# Questions at the Interface: A Minibinder for an Enterococcus HicB-like Antitoxin

The target is the HicB-like antitoxin of toxin-antitoxin system domain-containing protein from Enterococcus.

Target sequence: MNSKEFVFAMRISRLAENDYFIDYPFDGMTISGSAETLTEAVELAKSSLEFTLFDIYEAKESFPEMDEGALSELEKKKEANQYITLVATNLTAILKRFSEEPVKRMVSIKKYQDFYLNNNNISISKYVQEKIDQDIQKV

Starting binder, a 63-residue minibinder: GKPPHIHIYVFLPEQGKEPLKLKKEVNKKLTKEDYEELKEITKSKTKEEAEKKFEELIKKIEQ

The predicted pose of the binder on its target:
């Protein structure tokens, strides 16, 4: 089972040479940003979207959905200086990008489990991290 | 259902570093004028200017 996948349209507006504005022009999220080059604008569109989705996830809120009808209408009405880009990502990538710092938690295990781990030179931290990563990828 | 949540993010370019990120949640729909103000905030020359303008805008939205 794969991680939850996202595709959202982002708008990039060229306001002047070396002045780009990015935004999410639909309901559900409000994202605004500025960049000096097209490359930076494209990268900002992705990173700003991913950060917003991470914040929604961390707040335990429902994710917005891409309104394909609204996108279709926007494509018809966009101005010549506007570009619509589709940004694809997934929850696993977002979590790894924004929550890499380790945290410590106390756990209790049974004595026979501890004997097994020690006899096989298995780090409980590493084992738990790998198992959690496996479960996240199934979401 | 649940109250509407609007995540507002403003990203500014910074020389040699990641963009400055400003974030807030509001429970009101933004007006066209609010969106234009967000665009102007992204053009701020300093972090302090952007932060001040952003906080003022959020207070206005939440009135």
């Amino acid at each position: 089972m794969n991680s939850k996948e996202f595709v959202f349209a982002m708008r990039i507006s060229r306001l002047a040479e070396n002045d780009y504005f990015i935004d999410y022009p639909f309901d559900g999220m409000t994202i605004s940003g500025s960049a000096e080059t097209l490359t930076e604008a494209v990268e900002l569109a992705k990173s700003s979207l991913e950060f917003t989705l991470f914040d929604i996830y961390e707040a335990k809120e429902s994710f917005p959905e891409m309104d394909e009808g609204a996108l279709s209408e926007l494509e018809k009405k966009k101005e010549a200086n506007q570009y619509i880009t589709l940004v694809a990502t997934n929850l696993t990538a977002i979590l790894k990008r924004f929550s890499e710092e380790p945290v410590k938690r106390m756990v209790s295990i049974k004595k026979y489990q501890d004997f097994y781990l020690n006899n096989n030179n298995i780090s409980i931290s590493k084992y738990v991290q790998e198992k959690i990563d496996q479960d996240i990828q199934k979401v | 259902g649940k109250p509407p949540h609007i995540h507002i993010y403003v990203f500014l370019p910074e020389q040699g570093k990641e963009p400055l990120k400003l974030k807030k949640e509001v429970n009101k729909k933004l007006t066209k004028e609010d969106y234009e103000e967000l665009k102007e905030i992204t053009k701020s020359k300093t972090k302090e200017e952007a932060e001040k303008k952003f906080e003022e805008l959020i207070k206005k939205i939440e009135q």

Every structure and every outcome here is computed: each effect comes from comparing a structure prediction model's interface scores, and nothing has been measured.

## The first strand of the binder

Trial 1. The parent is the starting design. Three mutations arrive together: H5Y in the loop before strand 1, and H7V and F11K within the strand. Compared with the parent, does this version have improved binding to the target?

Result: No, binding is predicted to decline. In the parent, H5 hydrogen-bonds to the target's E61, H7 reaches D55, E61 and I56, and F11 packs against I31, L44, S48 and F51. The variant has no reliable predicted placement, so its new contacts can't be read. Lysine's charge probably suits F11's largely nonpolar surroundings poorly, but the three mutations aren't separated. The parent stays.

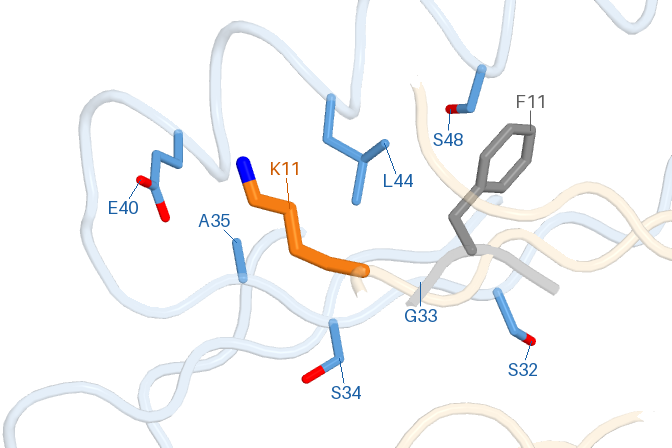
Close-up of F11K laid onto the parent's pose, old side chain gray and new one orange, with target residues including S34, L44 and S48 in blue. Only one of the repeated predictions is pictured each time, with dashes for its possible hydrogen bonds; the text counts only contacts that most of the models share.

Trial 2. Now H7K and Y9K, two lysines on strand 1. Which direction does the affinity for the target move?

Result: Downward, by prediction. Y9 is a busy residue in the parent: its backbone pairs with T30 and S32, while its side chain packs on I31, F51, T52 and D55 and hydrogen-bonds to D55. Lysine could still attract the acids D55 and E61, but it has no aromatic ring, which may be what costs most at position 9. The model doesn't settle on a binding position, and the parent is kept.

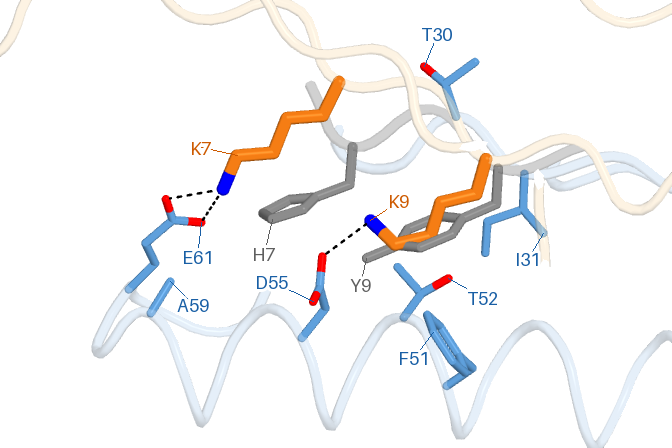
Close-up of H7K and Y9K, with target residues including T30, F51, D55 and E61.

Trial 3. Take position 7 alone, with H7E. If this variant were built, would it beat the parent at binding the target?

Result: Probably not; it is predicted to fall short. H7 hydrogen-bonds to D55 and E61, both acidic. Glutamate brings a negative charge towards two others, so repulsion is a likely cause, though the variant's own contacts are too uncertain to confirm it. The parent remains H7.

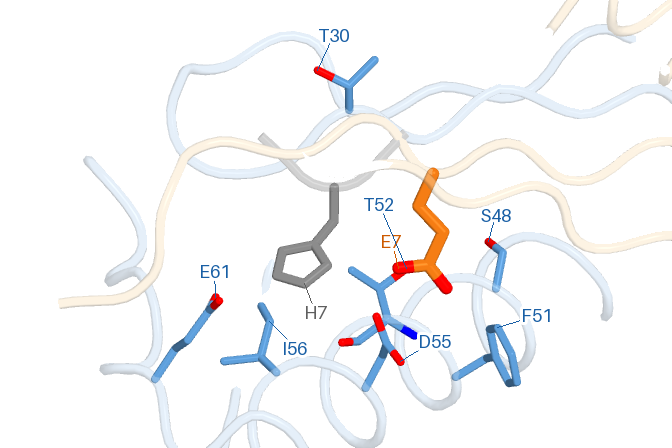
Close-up of H7E laid onto the parent's pose, with target residues including D55, I56 and E61.

Trial 4. H7N and F11K are tried as a pair. How would you characterise their effect on binding to the target?

Result: Unfavourable: binding is predicted to suffer. Asparagine is polar but smaller than histidine, and lysine again places a charge where F11 met I31, L44 and F51. That second mismatch may matter, but the pair can't be divided, and no dependable pose shows what replaces the lost contacts. Neither mutation is carried forward.

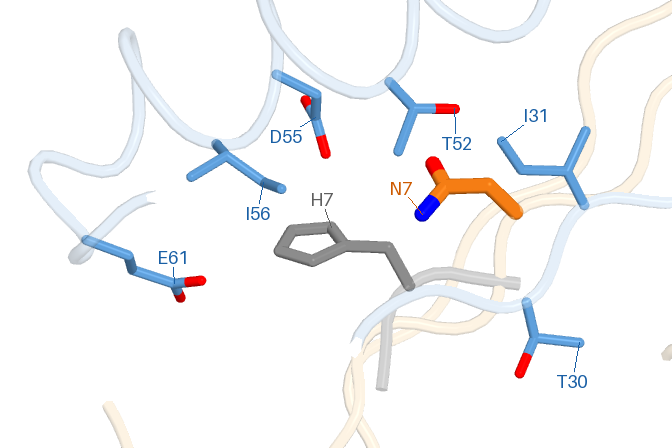
Close-up of H7N laid onto the parent's pose, with target residues including T30, D55, I56 and E61.

Trial 5. H7F puts an aromatic, nonpolar side chain at position 7. Compared with the parent, is binding to the target improved?

Result: No, binding is predicted to be on a par. F7 keeps the backbone hydrogen bonding with T30 but loses the side chain's contacts with D55, E61 and I56. Elsewhere, the binder's K21 gains a salt bridge with D55, and E25 no longer sits close to that same acid. These gains may offset the losses. With no advantage predicted, the parent keeps H7.

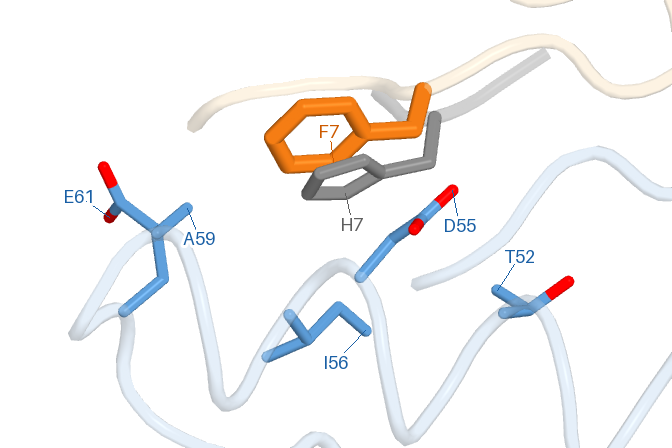
Close-up of H7F, with target residues including D55, I56 and E61.

Trial 6. H7V places a small, nonpolar side chain at the same position. Which way does affinity for the target move?

Result: Upward, by prediction. This is curious, because V7 makes only a marginal contact with T30. The pose shifts: P19 moves its packing from L44 to F51, T42 gains a hydrogen bond to S32, and K21 takes over from K23 in the salt bridge with D55. E25 also leaves D55's neighbourhood. Relief of that like-charge contact may help, but the contacts don't fully explain the gain. V7 joins the parent.

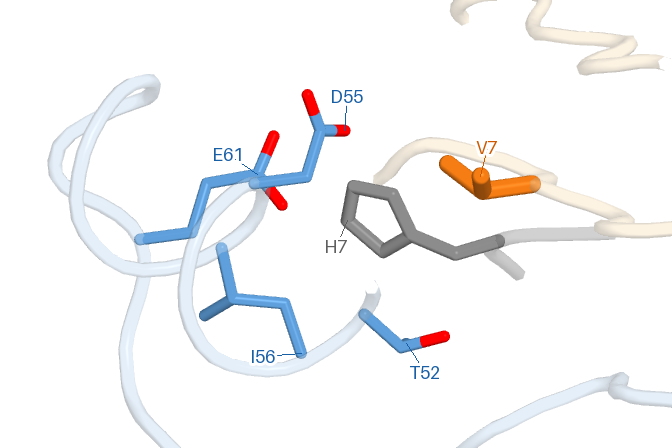
Close-up of H7V, with target residues T52, D55, I56 and E61.

Trial 7. F11Y is combined with P19S, in the loop between the strands. Would this variant, if built, beat the parent at binding the target?

Result: Probably not; the prediction is weaker binding. In the parent, F11 packs on I31, S32, L44, S48 and F51, and P19 also packs on F51. Tyrosine keeps the ring but adds a polar hydroxyl, while serine offers less nonpolar surface. Either could hurt, and the trial can't say which. The placement is unclear, and both mutations are dropped.

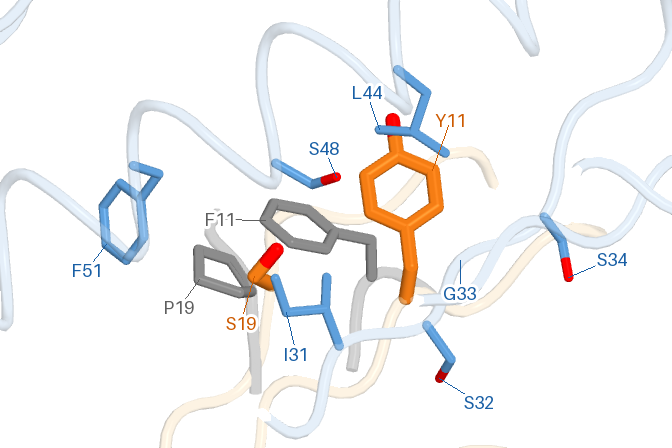
Close-up of F11Y and P19S laid onto the parent's pose, with target residues including I31, L44, S48 and F51.

Trial 8. I8V trims a nonpolar side chain on strand 1 that packs on T30. Characterise its effect on binding to the target.

Result: Unfavourable: binding is predicted to weaken. Valine is only slightly smaller than isoleucine and equally nonpolar, so the chemistry offers no obvious reason for the drop. Nor does the model, which gives no trustworthy pose to inspect. I8 stays in the parent.

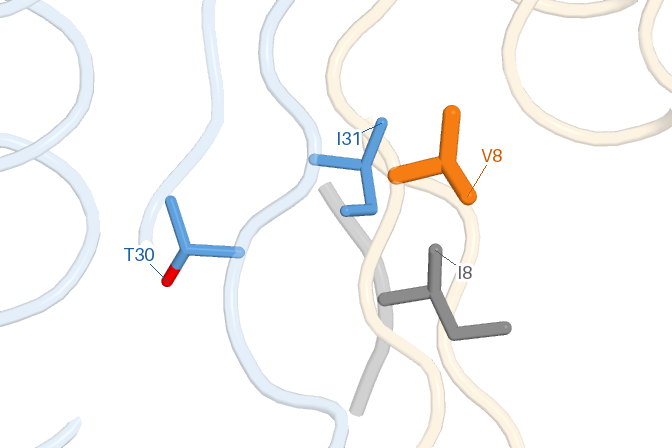
Close-up of I8V, with target residues T30 and I31.

Trial 9. V7Q and I8E make two neighbouring positions polar, one of them charged. Compared with the parent, is binding to the target improved?

Result: No, binding is predicted to decline sharply. V7 had little contact to lose, whereas I8 packed on T30. Glutamate's charge is a plausible misfit for that nonpolar packing, but glutamine changed at the same time. The complex is no longer placed with confidence, and the parent keeps V7 and I8.

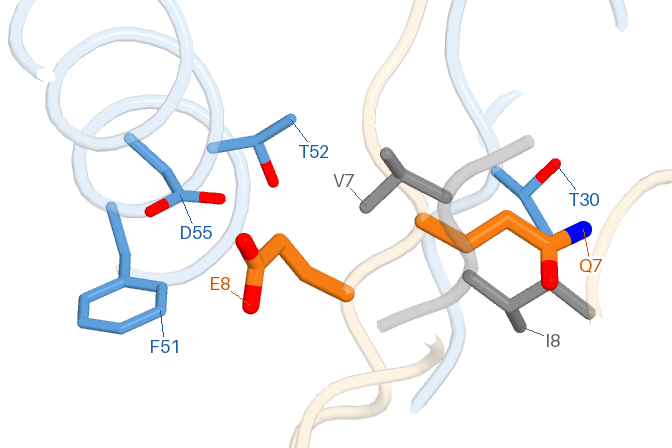
Close-up of V7Q and I8E, with target residues T30, F51, T52 and D55.

Trial 10. F11P tests proline in the strand. Which direction does affinity for the target take?

Result: Steeply downward, by prediction. F11 uses its backbone to hydrogen-bond with S32 and S34, and its ring to pack on I31, L44, S48 and F51. Proline lacks both the ring and a backbone N–H, a likely double loss here, even though the variant's pose is too uncertain to show it. F11 remains.

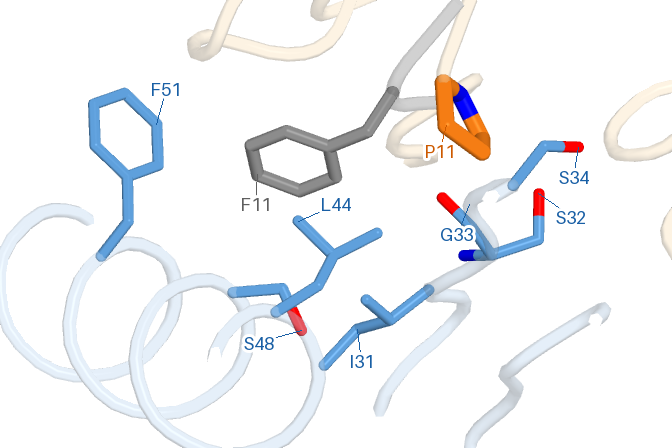
Close-up of F11P laid onto the parent's pose, with target residues including S32, S34, L44 and F51.

Trial 11. Y9A strips tyrosine back to a methyl group. If built, would it outdo the parent at binding the target?

Result: Probably not; it is expected to bind less well. Y9's side chain packs on F51, T52 and D55 and hydrogen-bonds to D55. Alanine has neither the aromatic surface nor the hydroxyl to replace this, which probably accounts for the fall. No firm new pose emerges, and Y9 is retained.

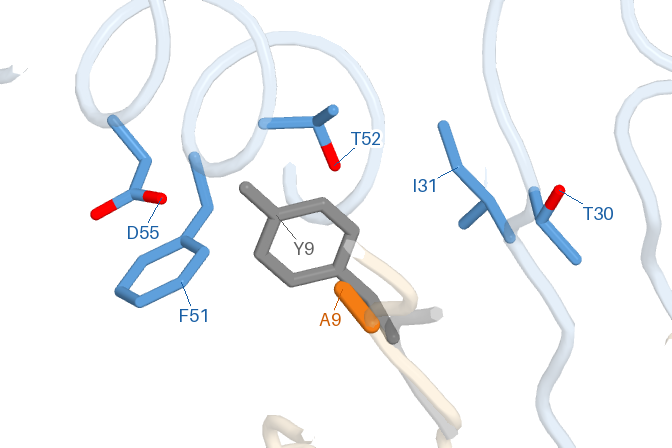
Close-up of Y9A laid onto the parent's pose, with target residues including F51, T52 and D55.

Trial 12. V7L and Y9L on strand 1 are joined by Y35R on helix 1. What is their combined effect on binding to the target?

Result: Unfavourable: weaker binding is predicted. V7 and Y35 have little or no steady contact in the parent, so Y9 has the most to lose. Leucine is nonpolar but can't hydrogen-bond to D55 through its side chain, a possible reason for the decline. Three simultaneous mutations and an unsettled pose leave the blame open. The parent is unchanged.

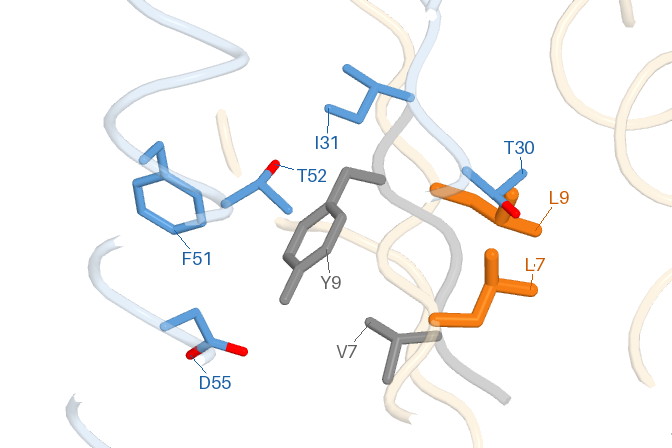
Close-up of V7L and Y9L laid onto the parent's pose, with target residues including T30, F51 and D55.

## Both strands and the loop between them

Trial 13. V7P on strand 1, E14Q in the loop and K21M on strand 2 come together. Compared with the parent, does this version bind the target better?

Result: Yes, binding is predicted to improve greatly. P7 packs on M29 and has backbone hydrogen bonding with T30. M21 gives up a salt bridge with D55 but packs on F51, while K23 now pairs with D55. K29 also gains a salt bridge with D27, and K39 packs on F21. Against this, Y9 loses F51, and F11 loses L44 and its bonding with S34. Position 14 has no steady contact either way. Added nonpolar contact and a retained charge pair may both help, but no single mutation earns the credit. All three enter the parent.

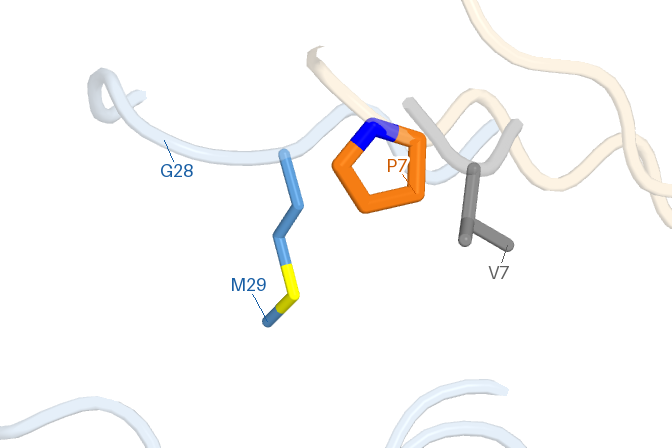
Close-up of V7P, with target residues G28 and M29.

## The strand 2 to helix 1 loop, and the helix

Trial 14. K29R swaps one positive side chain for another, in the loop beside the target's D27. Which direction does affinity move?

Result: Far downward, by prediction. K29 forms a salt bridge with D27, and arginine carries the same charge, so charge alone can't explain the loss. The variant's pose is too doubtful to supply another reason. K29 stays.

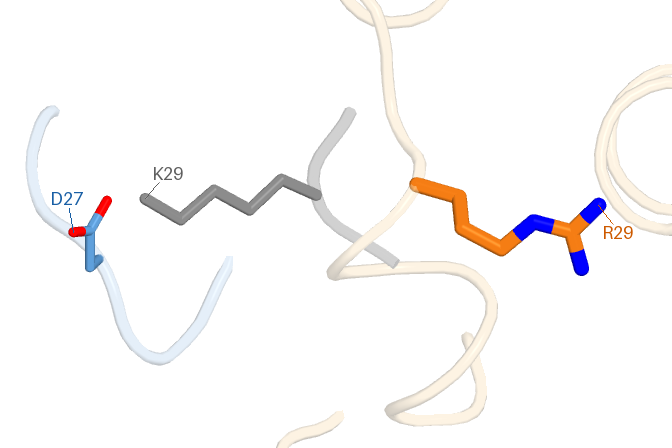
Close-up of K29R laid onto the parent's pose, with target residue D27.

Trial 15. T42I replaces a polar helix residue with a nonpolar one. Would the variant, if built, beat the parent at binding the target?

Result: Probably not; it is predicted to fall far short. T42 packs on S32 and G33 and hydrogen-bonds to S34. I42 touches more, packing on F21, S32, G33 and S34, but its side chain can't hydrogen-bond. Losing that polar link is a likely cost. The parent keeps T42.

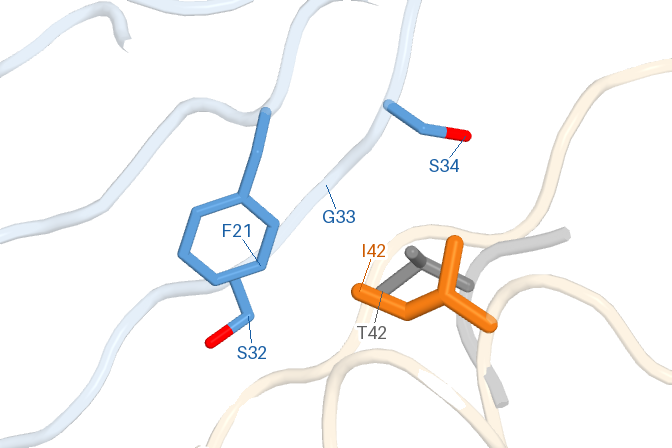
Close-up of T42I, with target residues F21, S32, G33 and S34.

Trial 16. K43S removes a positive charge from helix 1. Characterise its effect on binding to the target.

Result: Strongly unfavourable, by prediction. K43 forms a salt bridge with D19, whereas S43 merely grazes S34. Serine is uncharged and can't replace the ion pair, the most probable reason for the loss. K43 is kept.

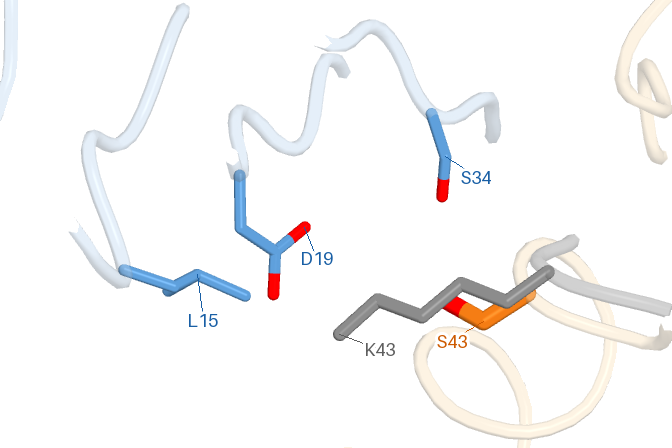
Close-up of K43S, with target residues L15, D19 and S34.

## Strand 1 against the target's strand and helix

Trial 17. F11L exchanges an aromatic side chain for a smaller nonpolar one. Compared with the parent, is binding to the target improved?

Result: Yes, improvement is predicted. L11 keeps its backbone hydrogen bonding with S32 and its packing on S48, but loses I31 and F51. Meanwhile E18 reaches R97 and F98, and P19 packs on S47. These new loop contacts may outweigh the local loss; E18 and R97 carry opposite charges. L11 joins the parent.

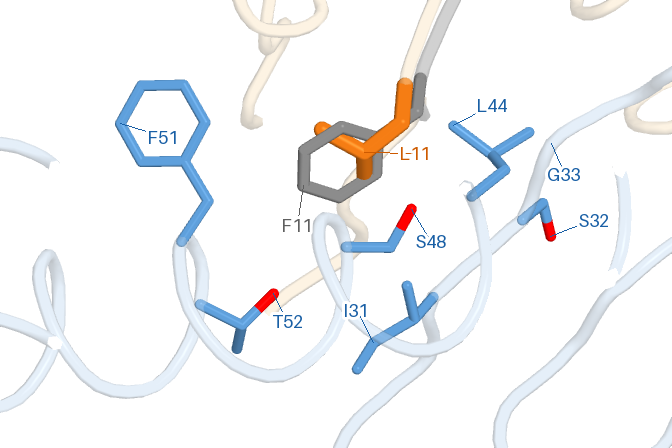
Close-up of F11L, with target residues including I31, S32, S48 and F51.

Trial 18. I8V returns, this time with L11F, which restores phenylalanine. Which way does affinity for the target move?

Result: Upward, by prediction. V8 still packs on T30, and F11 regains I31 and F51 while keeping S48 and the backbone bonding with S32. Y35 loses its contacts with F21 and D23. The recovered aromatic packing may help, but the two mutations aren't separated. Both are carried forward, completing the best design overall, which is predicted to bind far better than the start.

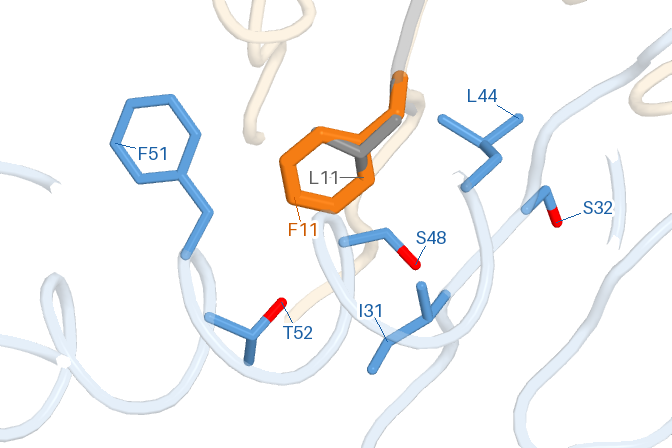
Close-up of L11F, with target residues including I31, S32, S48 and F51.

Final design, with H7P, I8V, E14Q and K21M relative to the start: GKPPHIPVYVFLPQQGKEPLMLKKEVNKKLTKEDYEELKEITKSKTKEEAEKKFEELIKKIEQ

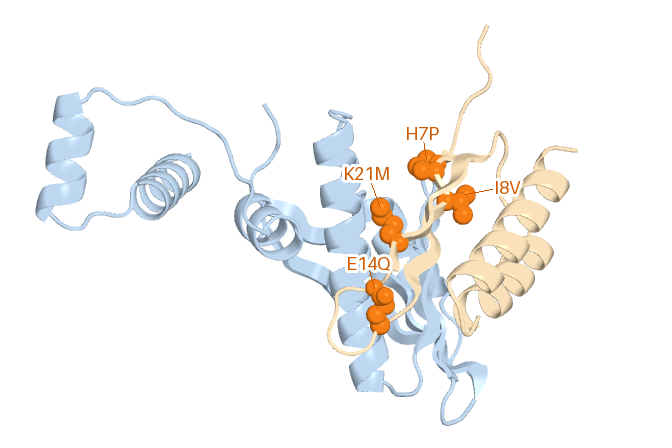
The whole final complex, target pale blue and binder pale orange, with the side chains that differ from the start shown as orange spheres.

## What this target wants from a binder

The predictions favor a strand that pairs with the target's T30 and S32 while presenting nonpolar and aromatic side chains. At position 7, proline sits in the best design, packing on M29, though it arrived with two other mutations. Valine alone also helps there, and glutamate alone hurts. Position 8 favors a nonpolar residue; the choice between isoleucine and valine seems to depend on the rest of the design.

Position 9 favors tyrosine, which combines packing with a hydrogen bond to D55; every replacement tried is predicted to be worse, though only alanine was tested alone. Position 11 favors a large nonpolar side chain. Leucine and phenylalanine both appear in improved designs, proline is strongly disfavored, and lysine and tyrosine fare badly only in combinations.

Around this core, the target's acids call for positive partners: K23 for D55, K29 for D27 and K43 for D19. Lysine is specifically favored over arginine at 29, for reasons the contacts don't reveal. M21 adds packing on F51 and D55, and E18 meets R97, but neither contribution has been isolated. T42 should keep its hydrogen bond to S34.

What to avoid, then, is negative charge near D55 and E61, the loss of Y9's ring, proline at position 11, and trading T42's polar contact for extra nonpolar surface. More contacts don't always mean a better predicted binder.